# Side-chain replacements in an antibody Fv directed at a heavy-metal-associated domain

The target was a bacterial heavy-metal-associated domain-containing protein.

Target sequence (residues cited without a prefix): MEERKIKIPAISCHHCKMTIERALSELAGIRSVEVDEQAKTALIVWDAPLTWELIAQTLAEIGYPPEA

Starting Fv (heavy chain H: and light chain L:, each numbered sequentially): VH: EVQLVESGGGLVQPGGSLRLSCAASGFIFSVFAMNWVRQAPGKGLEWVGEIGNEKKGGTTHYAESVKGRFTISRDDSKNSLYLQMNSLKTEDTAVYYCARAIRYKYGGTLVAFNIGPWGQGTTVTVSS VL: DIVMTQTPLSLSVTPGQPASISCKSSQSLLDSDGFSVLNWVLQKPGQSPQRLIYEASRRFSGVPDRFSGSGSGTDFTLKISRVEAEDVGVYYCMQGLGIATFGQGTKLEIK

In silico complex, binder last:
């Protein structure tokens, strides 16, 4: 089980939160996704074989790249 | 980089069978749902079916035009997607693409989201 | 099945001019959260399809900002503010509610 809280600067509204949570929650290996739209952060918990690199790639594809 | 490569296309007579393969690389295959989409010569895109990821137990759904004749399967240990086509008809003639997808559940309904990237396609010709 | 209808089926545009493609669905594509499950896909000549737009108006990464999508429910539009030579191809709308279905395609050509 791995956990990361990350900043996503492109978050601007509740719609953004819902899009991110829906896109990630159905990936095999995701345990939870919680977006804080005010702080522009996401708390993501997942299991192997899913990797952070794949999560970050998925976010970037839909226009929500994590901050470096 | 994400790559999807279809193979197994060819010429087959009506009533015949053919098995297509799609080899995936550059991503963790078991994480994603997968789709088959076809394109008849000079025509538009037509969705053929899908298979869910490990989280969804590999459930399948098919277009009405292929139900009972086509079977989608996957082998996550080989990063491979398959389409078994039986009782082929001339209207099954097309380029067949595999495509990666994310599906999410909304109100009890699975929604296809983020279909792509797509493979290069493999050609199936059903002709006497 | 949800029927997706595109107009026009063919469009010829002078470079630098705008283009607009309509897509209409036989049923509402709104989910209960207010998202329209409508995508736009481009197939360039001799190439595989590529993603453009999801949720009616959101661009995928790498899609130029001259592409914009709008609409909700049953009526949707894809606009290209200034058509370039690389935009040539067939544009499809696709609904993803339940099973996926595509419109007939709109062929975009340069005059």

However plausible they may seem, all structures and binding effects described here were computed, not measured.

## H:F32->Y / L:D31->G / L:Y54->L / L:E55->R

The first design combined four replacements. Originally, H:F32 lay against L27 and L54, and L:D31 formed a salt bridge with R22. L:Y54 contacted T19 and I62 and hydrogen-bonded to the I62 backbone, while L:E55 hydrogen-bonded to T19.

With these replacements in place, the binder was predicted to fall far short of the starting design. No reliable binding mode emerged. Removing acidic groups and adding an arginine near the positive R22 may have been costly, but no single replacement could be blamed.

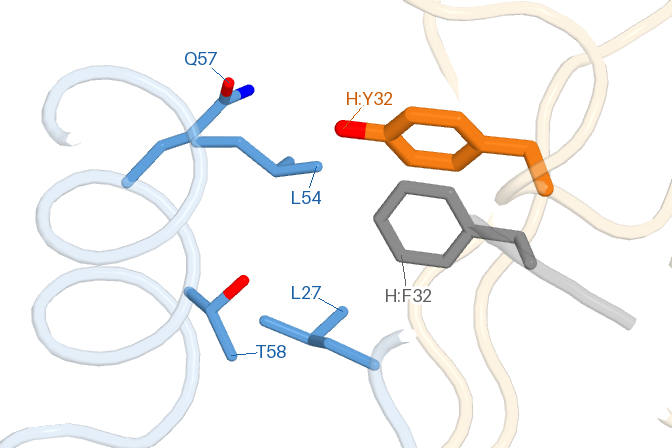
H:F32->Y, with the old side chain in gray, the new one in orange and target residues L27, L54, Q57 and T58 in blue. Here and below, any dashes link polar atoms that lie close in one sampled model; the discussion ignores those that don't recur across predictions.

## H:K56->R

Arginine replaced H:K56, a CDR-H2 lysine that formed a salt bridge with E26. H:K56->R strengthened predicted binding, and this became the best design so far. The arginine kept the same salt bridge, so the gain may have come from its longer reach and its flat guanidinium group, which pairs well with a carboxylate.

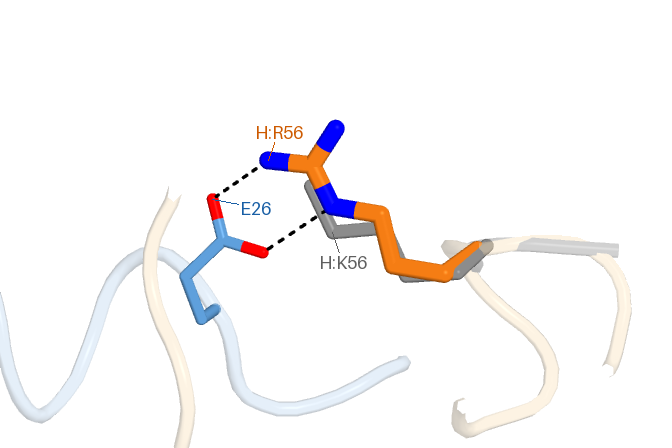
H:K56->R beside target residue E26.

## H:I28->F / H:F32->Q / H:Y104->K / L:F60->N

Among the residues replaced here, H:I28 contacted P49, L50 and L54, and H:F32 contacted L27 and L54. H:Y104 lay against R22 and E26, hydrogen-bonding to the former, while L:F60 only grazed E61 and I62.

For this binder, the modelled association was strongly disfavored relative to the best design so far, and its placement was uncertain. A polar glutamine among leucines and a lysine beside R22 were both plausible liabilities.

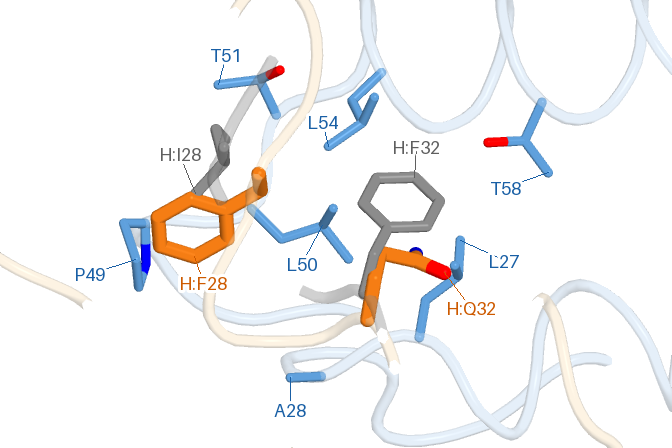
H:I28->F and H:F32->Q, overlaid on the earlier pose, near target residues L27, P49, L50 and L54.

## H:Y104->E

H:Y104, the CDR-H3 tyrosine lying against R22 and E26, was next replaced on its own. With H:Y104->E in place, the binder was predicted to underperform the best design so far by a wide margin. The new contacts could not be assigned with confidence. Although glutamate can pair with arginine, repulsion from the neighboring E26 may have outweighed any attraction to R22.

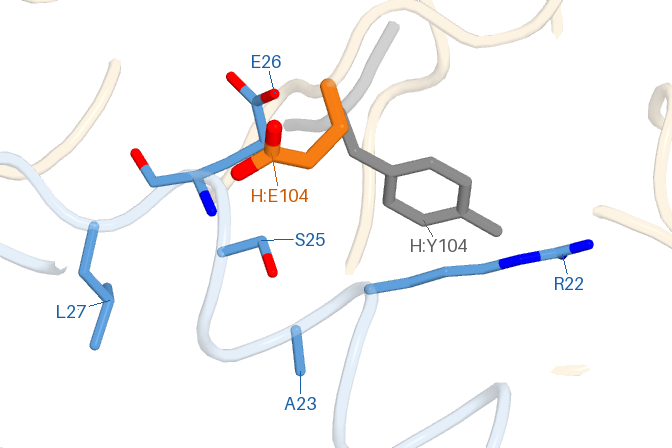
H:Y104->E, overlaid on the earlier pose, near target residues R22, A23 and E26.

## H:I28->T / H:K105->L / H:Y106->N / L:V37->M

Of these four positions, only H:I28 was well engaged, resting against P49, L50 and L54. H:K105 brushed E26, and neither H:Y106 nor L:V37 made a persistent contact.

Together the replacements strengthened computed binding, and all four were carried forward alongside H:K56->R. H:T28 retained contact with P49 alone, while H:L105 grazed E26, L:M37 grazed R22 and H:N106 remained unengaged. These contacts did not explain the gain, although they suggested that a large hydrophobic residue was dispensable at H:28.

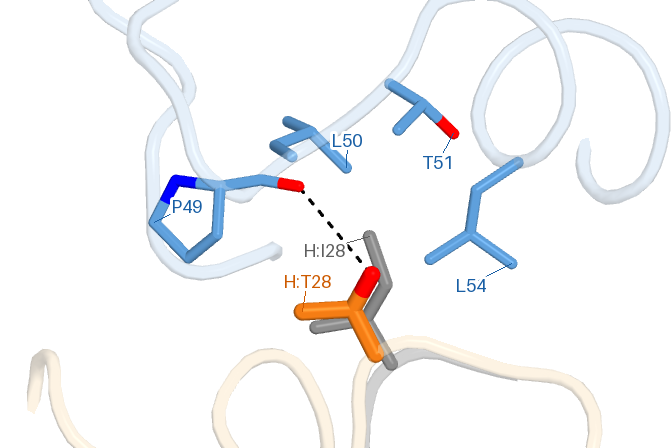
H:I28->T with target residues P49, L50, T51 and L54.

## H:Y104->Q

Glutamine replaced H:Y104, which still lay against R22 and hydrogen-bonded to it. For the binder carrying H:Y104->Q, the predicted association was about on par with the best design so far, and the tyrosine was retained. Glutamine reproduced both interactions with R22, suggesting that a neutral hydrogen-bonding side chain could serve here without an aromatic ring.

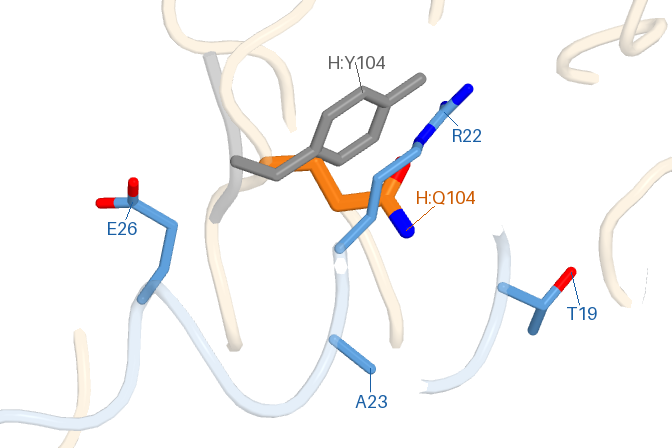
H:Y104->Q with target residues T19, R22, A23 and E26.

## H:V31->I

H:V31 in CDR-H1 nestled among L27, L50 and L54, and its backbone hydrogen-bonded to that of A28. Replacing it with isoleucine greatly weakened predicted binding.

The isoleucine touched A28 and L54 but lost L27, L50 and the backbone hydrogen bond, and H:K55 also lost its contact with E26. The site probably fitted valine so closely that one extra methylene group displaced the loop.

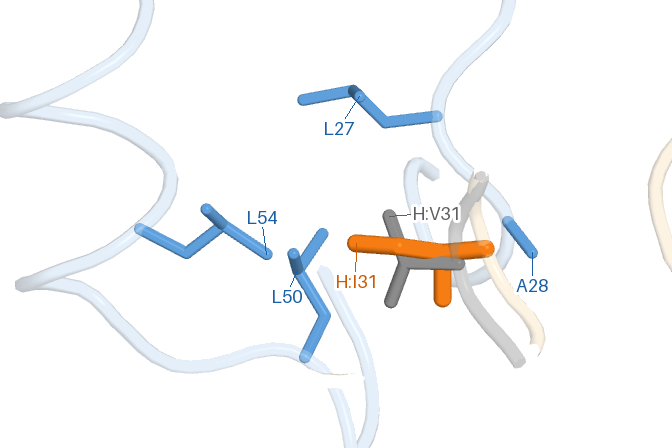
H:V31->I among target residues L27, A28, L50 and L54.

## H:N53->H / H:K55->D / H:Y104->S / H:I115->F

Before these replacements, H:N53 and H:K55 hydrogen-bonded to the backbones of E26 and S25, respectively, and the lysine also lay against E26 and A28. H:Y104 engaged R22, whereas H:I115 had no lasting contact.

With all four in place, the binder was expected to perform far below the best design so far. The complex could not be modelled confidently. Reversing the charge at H:55, next to the acidic E26, was one likely contributor, though it was not tested separately.

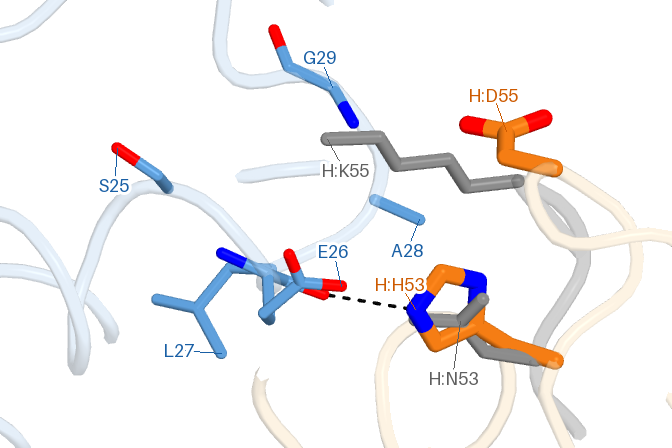
H:K55->D and H:N53->H beside target residues S25 to G29.

## H:N53->H / H:Y104->S / H:L110->V / L:R58->T

This design again altered H:N53 and H:Y104, the partners of the E26 backbone and of R22. It also replaced H:L110, which skimmed E26, and L:R58, which hydrogen-bonded to H15 and Y64.

The combination sharply weakened modelled binding and left the binder's orientation unresolved. Serine and threonine may have been too short to preserve the original hydrogen bonds. The replacements shared with the preceding design were also suspects, but neither was isolated.

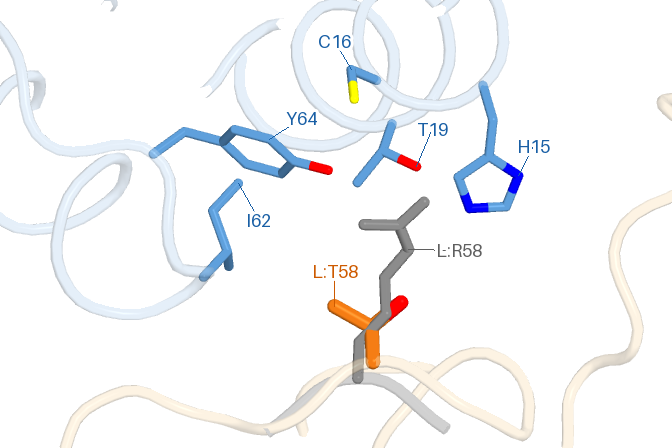
L:R58->T near target residues H15, T19, I62 and Y64.

## H:F32->H / H:I102->D / H:L105->Y / H:L110->Y

Two of the replaced residues covered nonpolar surface: H:F32 met L27 and L54, and H:I102 met A23 and L27. H:L105 and H:L110 made only glancing contact with E26.

The computed association of this binder was heavily disfavored relative to the best design so far, and no trustworthy arrangement was found. An aspartate facing A23 and L27 would probably have shed water without gaining a charged partner, although the other replacements may also have contributed.

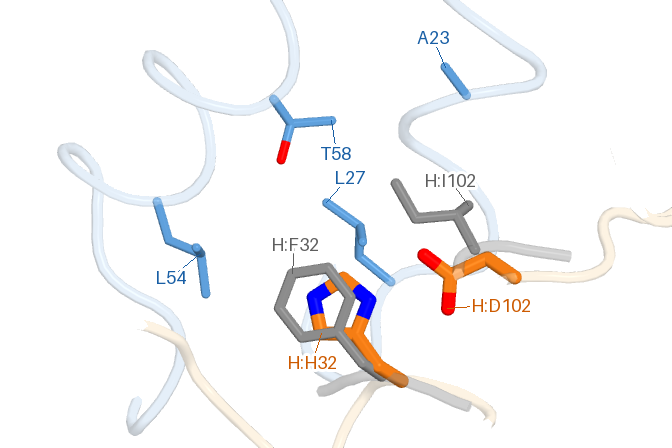
H:F32->H and H:I102->D, overlaid on the earlier pose, with target residues A23, L27, L54 and T58.

## L:S61->H

L:S61 in CDR-L2 rested against E61, and the two backbones shared a hydrogen bond. With L:S61->H in place, the binder was predicted to roughly match the best design so far, which kept its serine. Histidine preserved both interactions, presumably because a main-chain hydrogen bond depends little on the side chain, provided that it fits.

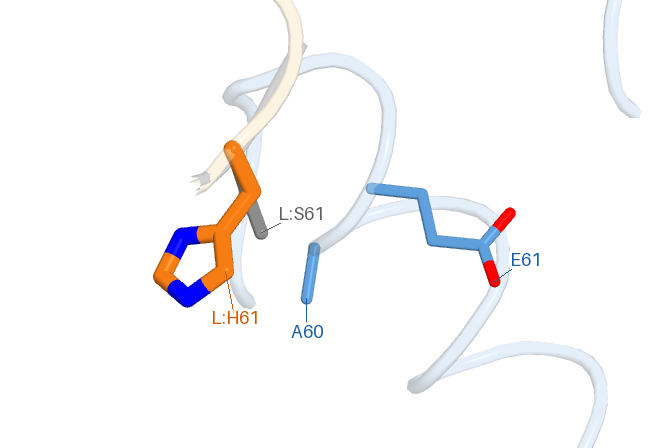
L:S61->H beside target residues A60 and E61.

## H:Y104->E in the updated background

Glutamate again replaced the tyrosine hydrogen-bonded to R22, this time with H:L105 and H:N106 following it in the loop. H:Y104->E greatly weakened predicted binding.

Here the contacts were resolved, and the glutamate both touched R22 and formed a salt bridge with it, so they did not account for the loss. Because the similarly sized glutamine had been tolerated, the charge was the likely cause, through repulsion by E26 or the cost of partly burying a carboxylate.

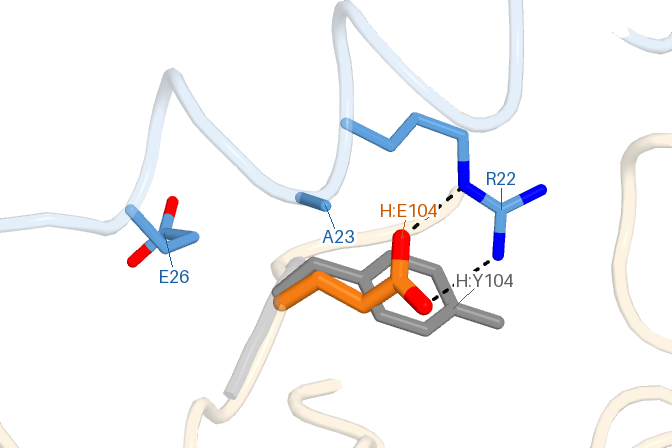
H:Y104->E with target residues R22, A23 and E26.

## L:Y54->F

The framework residue L:Y54 lay against T19 and I62 and hydrogen-bonded to the I62 backbone. For the binder carrying L:Y54->F, the modelled association was disfavored relative to the best design so far.

Phenylalanine kept the ring contacts but lost the hydrogen bond, and a salt bridge between L:D33 and R22 also disappeared. The tyrosine hydroxyl therefore seemed to help hold the light chain in position.

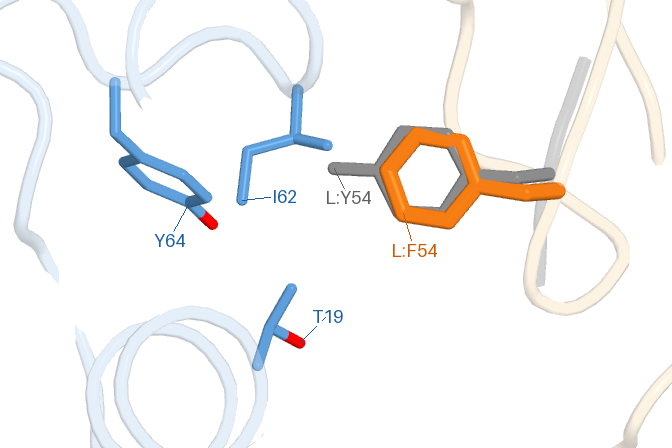
L:Y54->F with target residues T19, I62 and Y64.

## H:G52->L

Leucine replaced H:G52, a CDR-H2 glycine with no sustained target contact. With H:G52->L in place, the binder was predicted to trail the best design so far by a large margin, and it could not be positioned reliably. Glycine fits tight spaces and unusual backbone angles, so leucine may have distorted the loop that presented H:N53, H:K55 and H:R56 to the target.

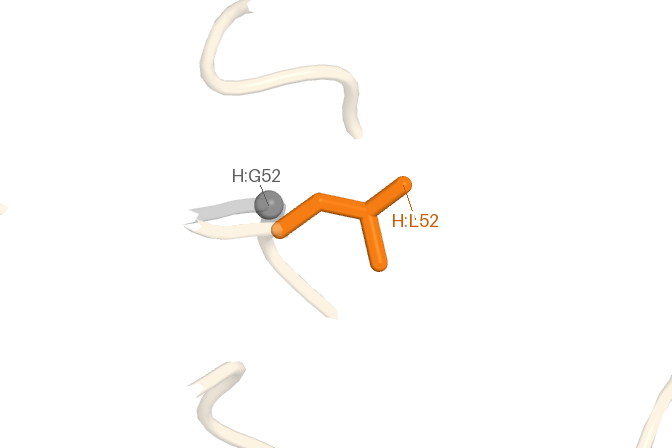
Close-up of H:G52->L, with no target residue near enough to be drawn.

## H:R103->K

Lysine replaced H:R103 in CDR-H3, which had only marginal contact with E26. H:R103->K strengthened computed binding and was incorporated into the best design so far.

The lysine itself merely grazed R22 and E26. Elsewhere, H:F113 gained contact with R22 and L:R58 settled against Y64, while H:I102 lost contact with L27. The benefit was probably indirect, arising from a small adjustment in how the loops met the target.

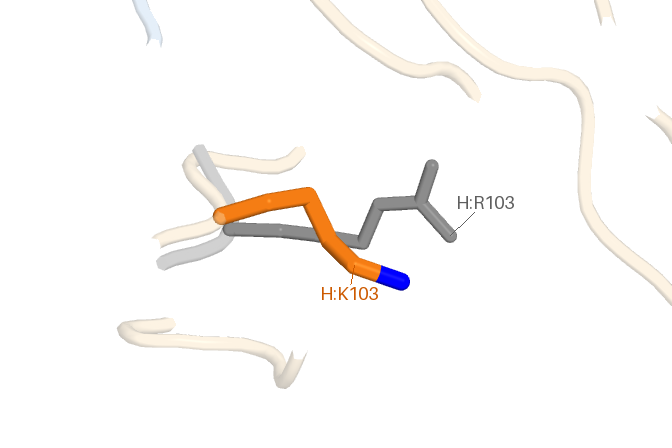
Close-up of H:R103->K, with no target residue within drawing range.

## H:F32->M / H:N53->S / L:D31->Q / L:S61->I

These replacements spanned both chains. H:F32 had contacted L27 and L54, H:N53 had hydrogen-bonded to the E26 backbone, L:D31 by now only brushed R22, and L:S61 had paired with the E61 backbone.

For the resulting binder, the predicted association was far less favorable than for the best design so far, with no well-defined complex. Losing the aromatic ring at H:32 or shortening H:53 could have loosened the heavy chain's hold, but the effects could not be separated.

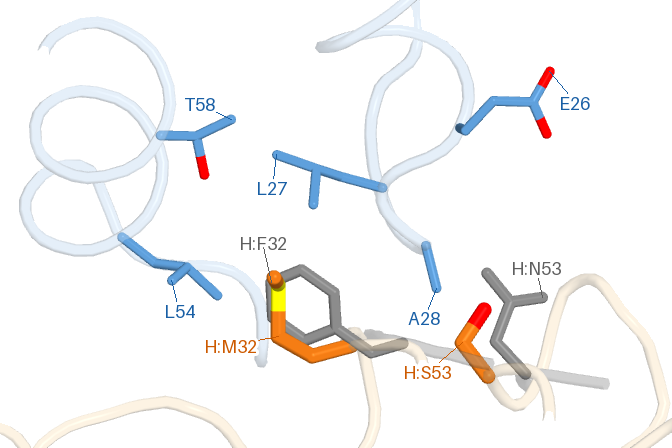
H:F32->M and H:N53->S near target residues E26, L27, A28 and L54.

## H:I102->V / H:F113->D / L:F35->N / L:S61->K

Beforehand, H:I102 touched A23, H:F113 covered T19, R22 and A23, and L:F35 covered H15, M18 and R22. L:S61 kept its backbone bond to E61.

With these four replacements in place, the binder was expected to perform much worse than the best design so far. Its binding geometry remained uncertain. Exchanging both phenylalanines for small polar or charged residues plausibly removed much of the packing along the target helix.

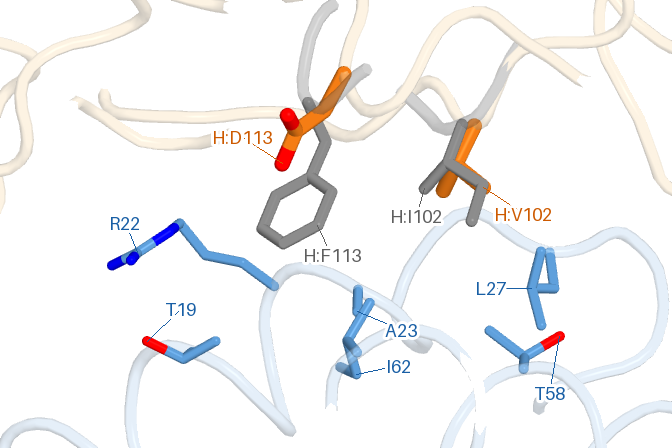
H:F113->D and H:I102->V, overlaid on the earlier pose, near target residues T19, R22, A23 and L27.

## H:T28->F / H:V31->M / H:L110->T / L:D31->K

Of the residues altered here, H:T28 touched P49 and hydrogen-bonded to its backbone, and H:V31 sat among L27, L50 and L54 while bonding to the A28 backbone. H:L110 rested against E26, and L:D31 lightly contacted R22.

The replacements severely weakened modelled binding, and no dependable structure resulted. Methionine may have crowded the valine site, as isoleucine appeared to, and a lysine near R22 may have added repulsion.

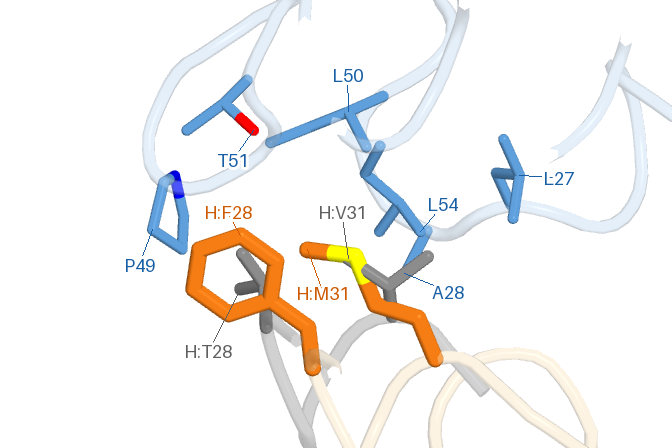
H:V31->M and H:T28->F near target residues L27, A28, P49, L50 and L54.

## The resulting design and the target's preferences

The best design overall carried H:I28->T / H:K56->R / H:R103->K / H:K105->L / H:Y106->N / L:V37->M. It was predicted to bind far better than the starting Fv, and its interface was modelled with confidence.

Final sequence: VH: EVQLVESGGGLVQPGGSLRLSCAASGFTFSVFAMNWVRQAPGKGLEWVGEIGNEKRGGTTHYAESVKGRFTISRDDSKNSLYLQMNSLKTEDTAVYYCARAIKYLNGGTLVAFNIGPWGQGTTVTVSS VL: DIVMTQTPLSLSVTPGQPASISCKSSQSLLDSDGFSMLNWVLQKPGQSPQRLIYEASRRFSGVPDRFSGSGSGTDFTLKISRVEAEDVGVYYCMQGLGIATFGQGTKLEIK

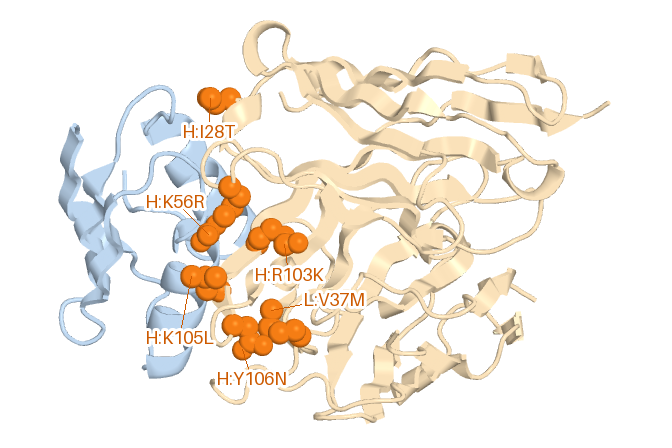
The whole final complex, with the target in pale blue, the binder in pale orange and side chains that differ from the start as orange spheres.

The predictions favored closely fitted nonpolar contacts in two regions. The patch formed by L27, L50 and L54 was met by H:V31 and H:F32, with valine clearly preferred to isoleucine at H:31. The helical surface from H15 to A23 was covered by L:F35, H:F113 and H:I102. Keeping these three and H:F32 hydrophobic appeared advisable, although they were only replaced in combinations.

Around E26, the favored design supplied positive charge from H:K55 and H:R56, with arginine preferred at H:56, and a hydrogen bond from H:N53 to the target backbone. Beside R22, H:104 suited a neutral tyrosine or glutamine, while L:E55 provided the salt bridge and also hydrogen-bonded to T19. H:R100 and L:R51 paired with E61, L:R58 engaged Y64, and L:54 was best kept as a tyrosine able to bond to the I62 backbone. At the margins, lysine was preferred to arginine at H:103, H:28 accommodated threonine, and L:61 accepted serine or histidine.

The predictions argued against enlarging H:V31, putting a bulky residue in place of H:G52, removing the L:Y54 hydroxyl, and placing a negative charge at H:104, even where it could form a salt bridge with R22.